Researcher: The target is a cell wall hydrolase SleB domain-containing protein, possibly just one domain of it: MLIQGAILCLAMNIYHEARGEPVKGQIAVGTVTMNRANWDVKEICPVVYAPKQFSWTSLHKHPHRHPPQHDKSWQRAQRLAQWIVEGKLADVTKGATFFHAHSARPAWRHAFQRTVVIGNHVFYASR

The starting binder is a nanobody: QVQLQESGGGLVQAGSSLRLACAATGSTSNIFAMGWYRQAPGKQRGMVAIITYTGSTGYADSVKGRFTISRDNAKNTVYLQMNSLKPEDTATYYCHAEDVLSSIRSDPEYNYWGQGTQVTVSS

Computed backbone of the complex, before any changes:
């Protein structure tokens, strides 16, 4: 089913970008992904894996290999991804489309509007 | 590896305009943003303008309304149109490119710099 594949792509992004974050921060990363995909299920996998989108995909030797099924962070990422795709969770980011680690100071942050800080991430939307 | 080649600097009178260009070559597929910094003697290097791959822009307060950053979508080239130049705009202008990895941590290897081009504005 096409929607199940999209849920797995979203879950991969949550896992690699936010598995150590509080649950609200994991929801936030998943929601940013959906905002970039314009909530179009067909665009979720392209958004996650395209160049420039999320750095873990270029850092990981096998970015399409799923974590072990007994990994609790992977289980949670899948559950959250399913709820996000089903539209069951509010957008806690105020429409954010980009984020950076709180400890990082990327220059691109000056081109967007900061919306919220959740966990160790700072979130940004287009002006 | 990314190489940045700047052009367009020079000596001009106050009130004049200049246009800087910077072309990026090499491994550019992960460059998230490009922009311009400037450094006057004895001062720290400061951000002037930035443009992301999505076209979003940011400017230092001192140049808003006078400077415009733009990009050529096809060529990994950015331009800085500098209008109404003032003597305080005198500086070495450096092209900057920022890898997407800069979002994870601040690291010099995720930031690329040109050699600099001098802009001198006489009164």
């Amino acid at each position: 089913m096409l929607i199940q594949g999209a849920i797995l792509c979203l879950a991969m992004n949550i896992y690699h970008e936010a598995r150590g974050e509080p649950v609200k921060g994991q929801i936030a990363v998943g929601t940013v992904t959906m905002n970039r995909a314009n909530w179009d299920v067909k665009e979720i996998c392209p958004v996650v894996y395209a160049p420039k989108q999320f750095s873990w995909t270029s850092l990981h030797k096998h970015p399409h290999r799923h974590p072990p099924q007994h990994d609790k962070s992977w289980q949670r990422a899948q559950r959250l991804a399913q709820w996000i795709v089903e539209g069951k969770l509010a957008d806690v980011t105020k429409g954010a489309t980009f984020f950076h680690a709180h400890s990082a100071r990327p220059a691109w942050r000056h081109a967007f509007q900061r919306t919220v800080v959740i966990g160790n991430h700072v979130f940004y939307a287009s002006r | 590896q990314v190489q940045l080649q700047e052009s367009g600097g020079g000596l001009v009178q106050a009130g004049s305009s200049l246009r800087l260009a910077c072309a990026a070559t090499g491994s550019t597929s992960n460059i998230f943003a490009m922009g311009w910094y400037r450094q006057a003697p004895g001062k720290q290097r400061g951000m002037v303008a930035i443009i992301t791959y999505t076209g979003s822009t940011g400017y230092a307060d001192s140049v808003k309304g006078r400077f415009t950053i733009s990009r050529d979508n096809a060529k990994n080239t950015v331009y800085l149109q500098m209008n109404s130049l003032k003597p305080e705009d005198t500086a070495t202008y450096y092209c900057h490119a920022e890898d997407v990895l800069s979002s994870i941590r601040s690291d010099p290897e995720y930031n690329y710099w040109g050699q600099g081009t001098q802009v001198t504005v006489s009164s």

Where does it sit?

Modeller: Across the target's Lys52–Leu59 and Phe98–Phe112 stretches, using all three CDRs and framework Met47. Nanobody numbering simply follows the sequence. All structures and binding effects here are computed, not measured. Each mutant is compared with the template, the best design so far.

Researcher: What does Thr52→His/Tyr53→Met do in CDR2?

Modeller: Thr52 rests on target Phe112, while Tyr53 lies against target Lys52 and Phe98 and hydrogen-bonds to Gln53. The mutant scores far below the template. His52 moves to target Phe98, and Met53 keeps only Lys52. Losing the tyrosine ring may hurt, but either replacement could be responsible.

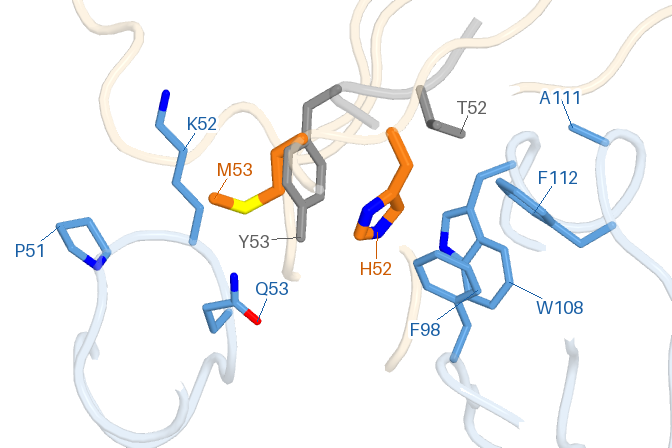
Thr52→His/Tyr53→Met near target Lys52, Gln53, Phe98 and Phe112, with old side chains gray, new ones orange and target residues blue. Dashes in these pictures mark polar contacts in a single prediction; the text goes by what most predictions agree on, which may be fewer bonds.

Researcher: And Ser102→Thr/Ser103→Phe in CDR3?

Modeller: Ser102 only grazes the target. Binder Ser103 touches target His100, hydrogen-bonds to Trp108 and pairs backbones with Ala101. The pair is predicted to diminish binding sharply. Thr102 stays peripheral. Phe103 keeps the backbone pairing and leans on target Trp108, but loses that hydrogen bond and the His100 contact, suggesting a spot suited to a small polar group.

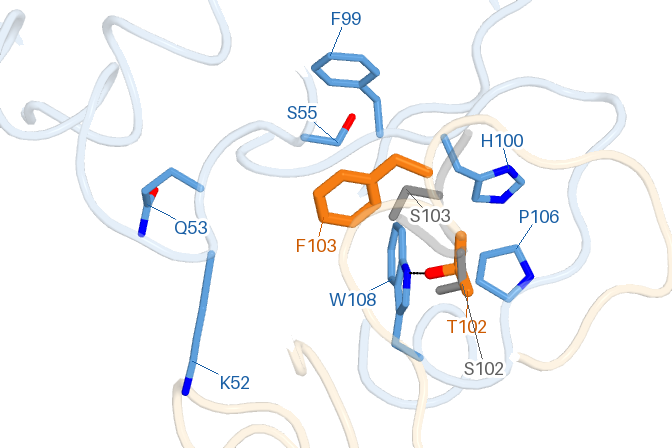
Ser102→Thr/Ser103→Phe near target His100, Pro106 and Trp108.

Researcher: What about Ile50→Trp in CDR2?

Modeller: Ile50 sits against target Ala107 and Trp108. This mutant is predicted to bind much more weakly. It has no reliable placement, so new contacts are unknown; the indole may be too bulky to fit against that helix.

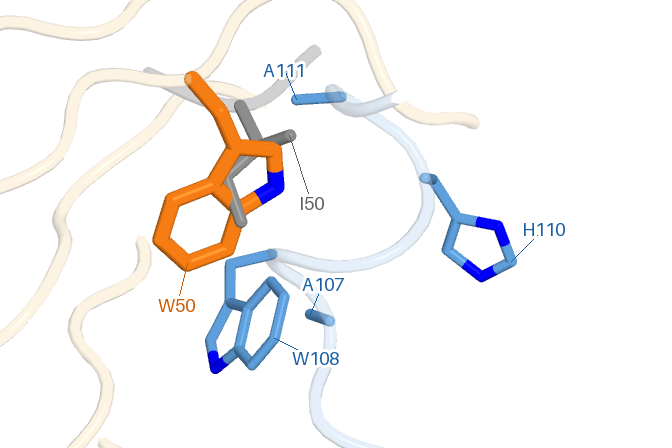
Ile50→Trp beside target Ala107, Trp108, His110 and Ala111.

Researcher: How does Thr52→Val/Ser56→Asn/Asp107→Ser fare?

Modeller: Thr52 and Ser56 both touch target Phe112, Ser56 also meets Ala111, and Asp107 in CDR3 has no lasting partner. The mutant scores above the template and takes its place. Val52 contacts target Trp108 as well as Phe112, Asn56 hydrogen-bonds to target Ser126, and Ser107 stays free. Trading a hydroxyl for a methyl plausibly suits those aromatic rings, though no replacement can be credited alone.

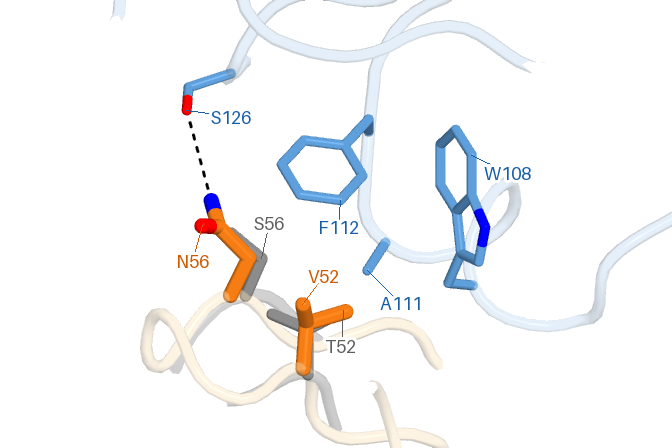
Thr52→Val and Ser56→Asn near target Trp108, Phe112 and Ser126.

Researcher: What happens with Phe32→Asn/Ile50→Val?

Modeller: In this template, Phe32 of CDR1 touches target Lys52, Phe98 and Trp108, and Ile50 touches Ala107, Trp108 and His110. The combination is predicted to boost binding, and both replacements carry forward. Asn32 keeps only Lys52, Val50 keeps Ala107 and His110, and binder Val52 now reaches target Phe98. Smaller neighbours may let CDR2 settle better.

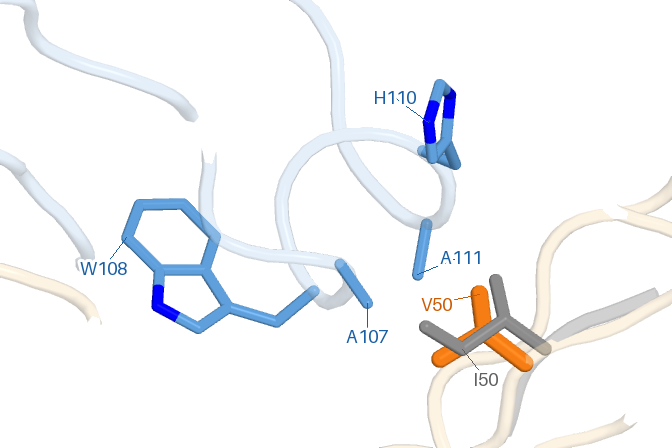
Ile50→Val beside target Ala107, Trp108 and His110.

Researcher: And Ser102→Gly by itself?

Modeller: Ser102 just brushes target Ala104 and Pro106. The mutant falls far below the template in score. Gly102 makes no persistent contact, and CDR2 loses its packing on target Gln53, Val52's contact with Phe98 and the bond to Ser126. Serine's own contacts don't explain this; glycine may loosen the loop's shape.

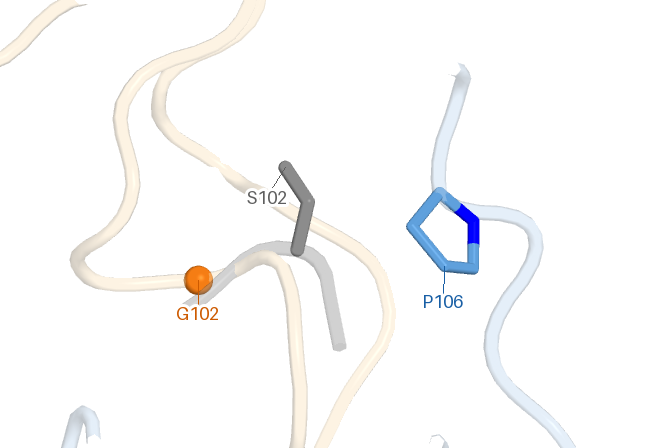
Ser102→Gly near target Pro106.

Researcher: What about Leu101→Gly, next door?

Modeller: Leu101 lies on target Ser55 and Leu59. The mutant is predicted to bind more tightly and becomes the template. Gly101 hardly meets Ser55, and binder Ile104 eases off it too. In CDR1, however, Asn30 gains a hydrogen bond to target Ser58, and Ile31's backbone gains one to Lys52. Removing the leucine seems to let that loop approach.

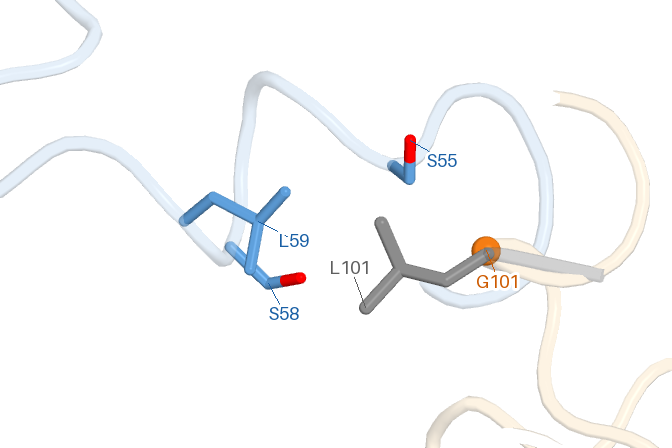
Leu101→Gly beside target Ser55, Ser58 and Leu59.

Researcher: How about Gly58→Leu/Ser103→Arg?

Modeller: Gly58 in CDR2 skims target His110 and Ala111, and binder Ser103 still engages target His100, Ala101 and Trp108. Together the replacements are predicted to diminish binding greatly. No trustworthy arrangement emerges. Both add bulk, so crowding is plausible at either position.

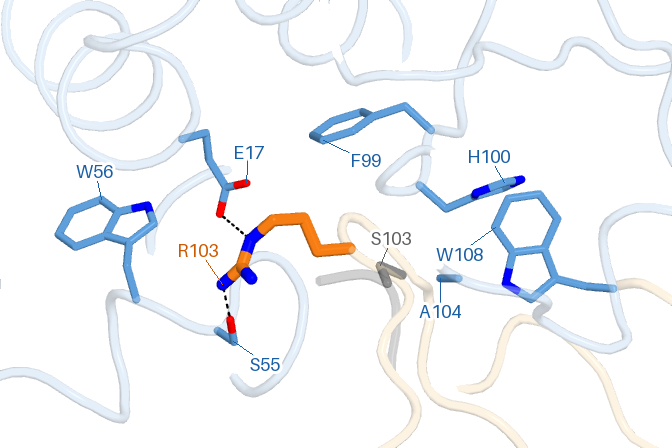
Ser103→Arg near target Phe99, His100, Ala104 and Trp108.

Researcher: What does Tyr53→Phe/Ile104→Leu do?

Modeller: Tyr53 contacts target Lys52, Gln53 and Phe98 and hydrogen-bonds to Gln53. Ile104 in CDR3 lightly touches target Ser55, Ala101 and Ala104. The mutant scores about level with the template, which stays. Phe53 keeps the packing without the hydrogen bond, and Leu104 remains marginal. In CDR1, Asn30 lets go of target Ser58 while Thr28's backbone bonds to Lys52. The ring probably matters more than its hydroxyl.

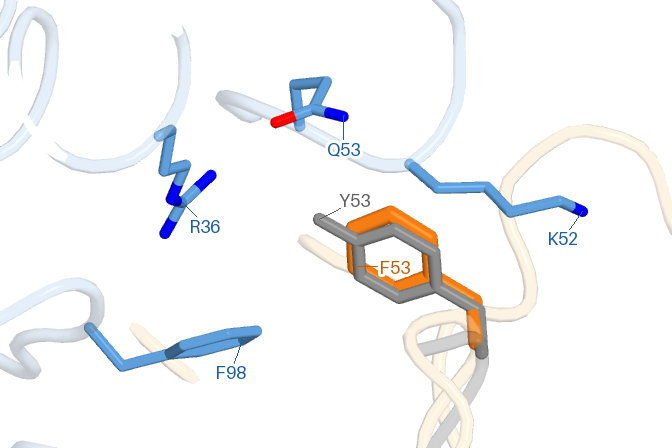
Tyr53→Phe among target Lys52, Gln53 and Phe98.

Researcher: And Tyr53→Phe/Glu98→Asp/Gly101→Pro?

Modeller: Tyr53 has those same partners, and Gly101 grazes target Ser55. Glu98 in CDR3 rests on target Pro106 and Ala107 and hydrogen-bonds to the backbone of Ala107 and Trp108. This one is predicted to bind far more weakly. The nanobody shifts: Phe53 keeps only target Lys52, Asp98 only Ala107, and Pro101 presses on Ser55. Since Phe53 was tolerated before, the shorter acid or the rigid proline is the likelier cause.

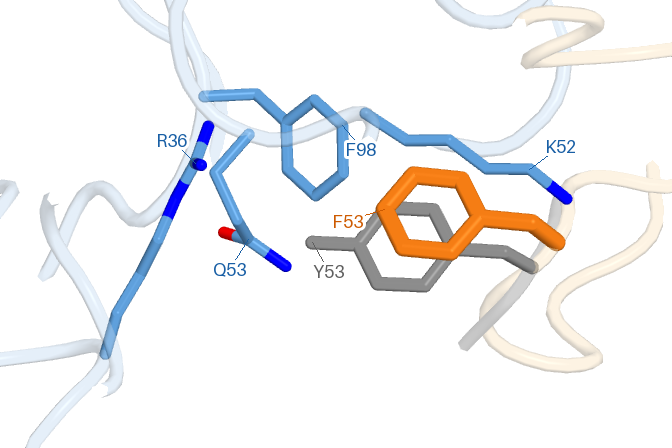
Tyr53→Phe near target Arg36, Lys52, Gln53 and Phe98.

Researcher: What of Tyr53→Asp/Gly101→Ala, again changing the ring by target Lys52 and the glycine by Ser55?

Modeller: It scores far below the template. Asp53 forms a salt bridge with target Lys52, and Ala101 meets Lys52, Phe54 and Ser55. But the nanobody moves, and Ser29 and Asn30 lose their hydrogen bonds to the target. The charge pair apparently cannot offset the missing ring, the added methyl or both.

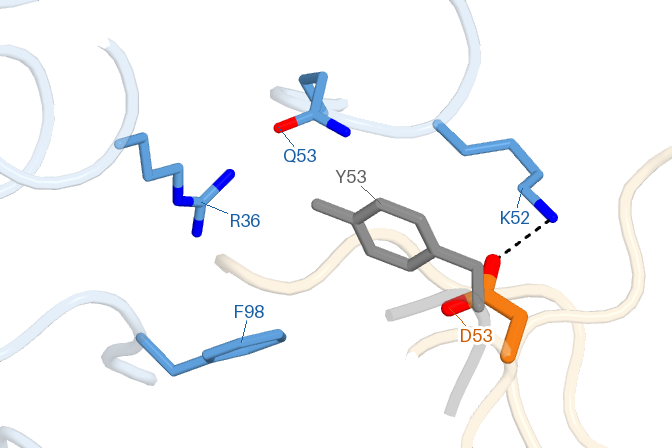
Tyr53→Asp near target Lys52, Gln53 and Phe98.

Researcher: How does Asn56→Arg/Ser106→Gly compare?

Modeller: Asn56 leans on target Phe112, and Ser106 in CDR3 hydrogen-bonds to the backbone of target Arg105. The prediction is that binding is greatly diminished. Arg56 spreads across target Ala111, Phe112 and Ser126, but Gly106 loses the bond, the nanobody repositions and CDR1 gives up contacts with target Lys52 and Ser58. Either the long side chain or the lost anchor could drive the shift.

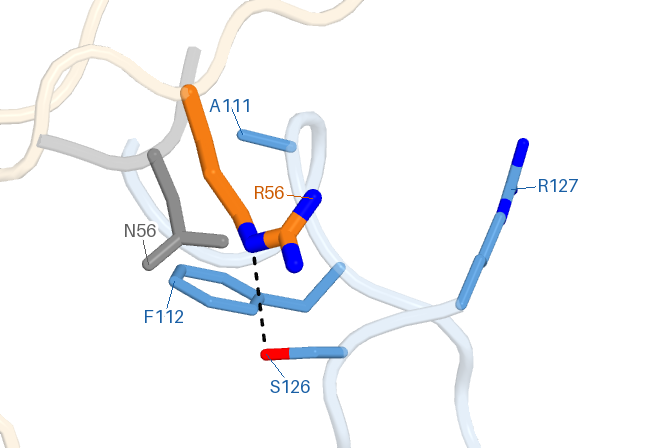
Asn56→Arg near target Ala111, Phe112, Ser126 and Arg127.

Researcher: And Asn56→Ser/Gly101→Leu, restoring the starting residues?

Modeller: Asn56 touches target Phe112, and Gly101 barely reaches Ser55. The mutant scores below the template. Ser56 holds Phe112, and Leu101 returns to target Ser55 and Leu59. The bonds that binder Asn30 and Ile31 gained with glycine disappear, fitting the idea that leucine obstructs CDR1, though Ser56 may contribute.

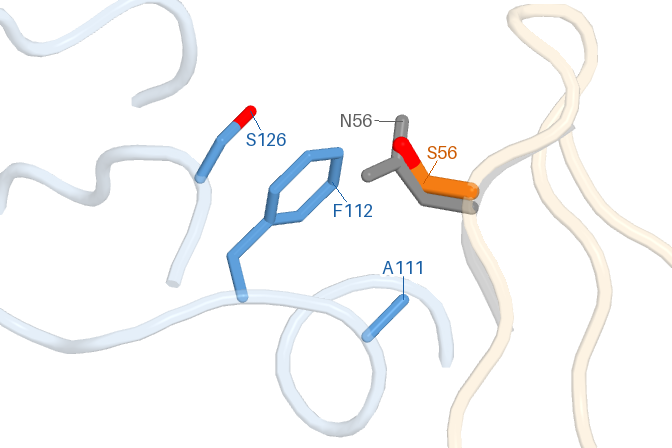
Asn56→Ser beside target Ala111, Phe112 and Ser126.

Researcher: What about Asn30→Ile/Tyr53→Trp?

Modeller: Asn30 hydrogen-bonds to target Ser58 and the Lys52 backbone, and Tyr53 covers target Lys52, Gln53 and Phe98. The pair is predicted to bind more weakly. Trp53 preserves the packing but not the Gln53 hydrogen bond. Ile30 only skims target Lys52, and binder Asn32 loses it. Isoleucine's side chain cannot hydrogen-bond, which may explain the cost, although tryptophan's share is unknown.

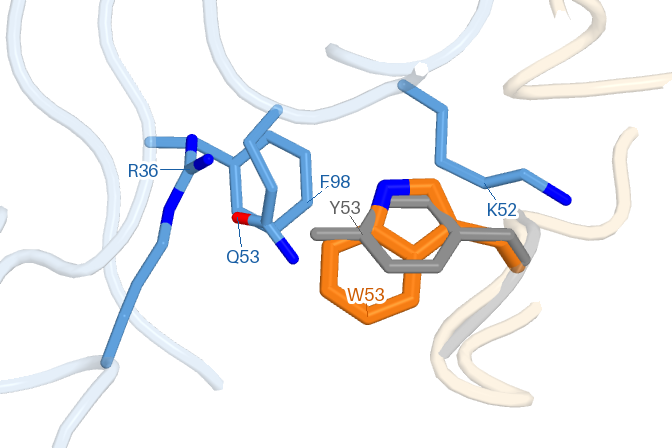
Tyr53→Trp among target Lys52, Gln53 and Phe98.

Researcher: And Tyr53→His/Val100→Ser/Ile104→Leu?

Modeller: Tyr53 sits as before, Val100 in CDR3 nestles against target Lys52, Phe54 and Ser55, and Ile104 makes only light contact. The score lands far below the template's. The nanobody shifts, leaving His53 without a stable partner and Ser100 grazing target Pro106 and Trp108. Leu104 pairs backbones with target Phe99 and Ala101, but CDR1 loses much of its hold. Leu104 was tolerated earlier, so the polar replacements are more suspect.

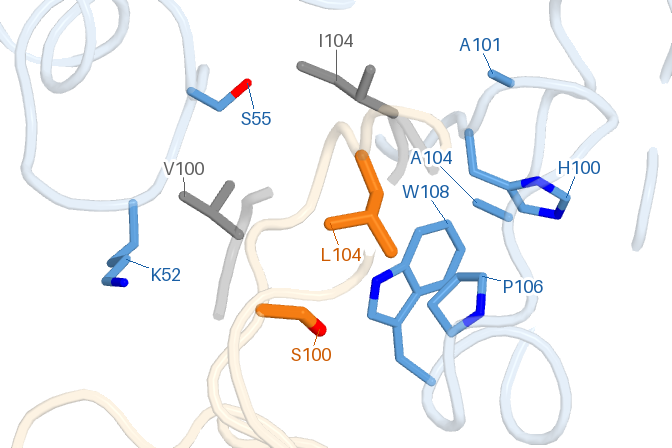
Val100→Ser and Ile104→Leu near target Lys52, Ser55, Ala101, Pro106 and Trp108.

Researcher: Which design is best overall?

Modeller: The one carrying Phe32→Asn/Ile50→Val/Thr52→Val/Ser56→Asn/Leu101→Gly/Asp107→Ser. It scores far above the start, with a confidently predicted interface: QVQLQESGGGLVQAGSSLRLACAATGSTSNINAMGWYRQAPGKQRGMVAVIVYTGNTGYADSVKGRFTISRDNAKNTVYLQMNSLKPEDTATYYCHAEDVGSSIRSSPEYNYWGQGTQVTVSS

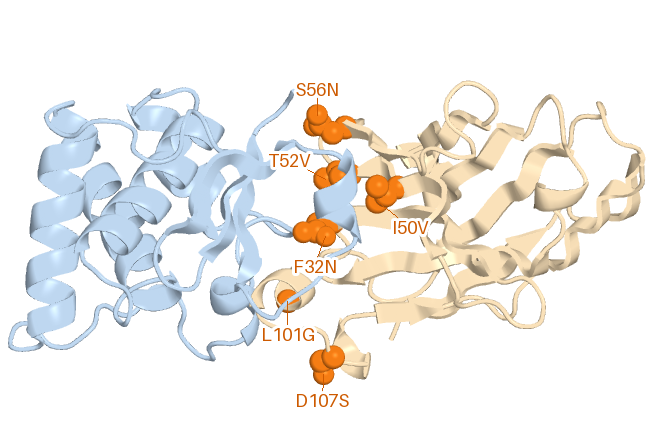
The final complex, with the target pale blue, the binder pale orange and side chains that differ from the start as orange spheres.

Researcher: So what does this target want from a binder?

Modeller: The predictions favor CDR1 hydrogen bonds to target Lys52 and Ser58, through Asn30 and the neighbouring backbone, with glycine at binder position 101 apparently making room. In CDR2 they favor compact hydrophobic residues at 50 and 52, against the target's Ala107–Phe112 stretch and Phe98, and tyrosine or phenylalanine at 53. Asparagine at 32 and 56 belongs to favored combinations. In CDR3, they favor keeping Glu98 long enough to reach the backbone of target Ala107 and Trp108, Val100 hydrophobic, and serines at 102, 103 and 106.

The clearest things to avoid are tryptophan at binder position 50, glycine at 102 and leucine at 101. Bulk at 58 or 103 and small polar residues at 53 or 100 also look unfavorable, though that evidence comes only from combined replacements.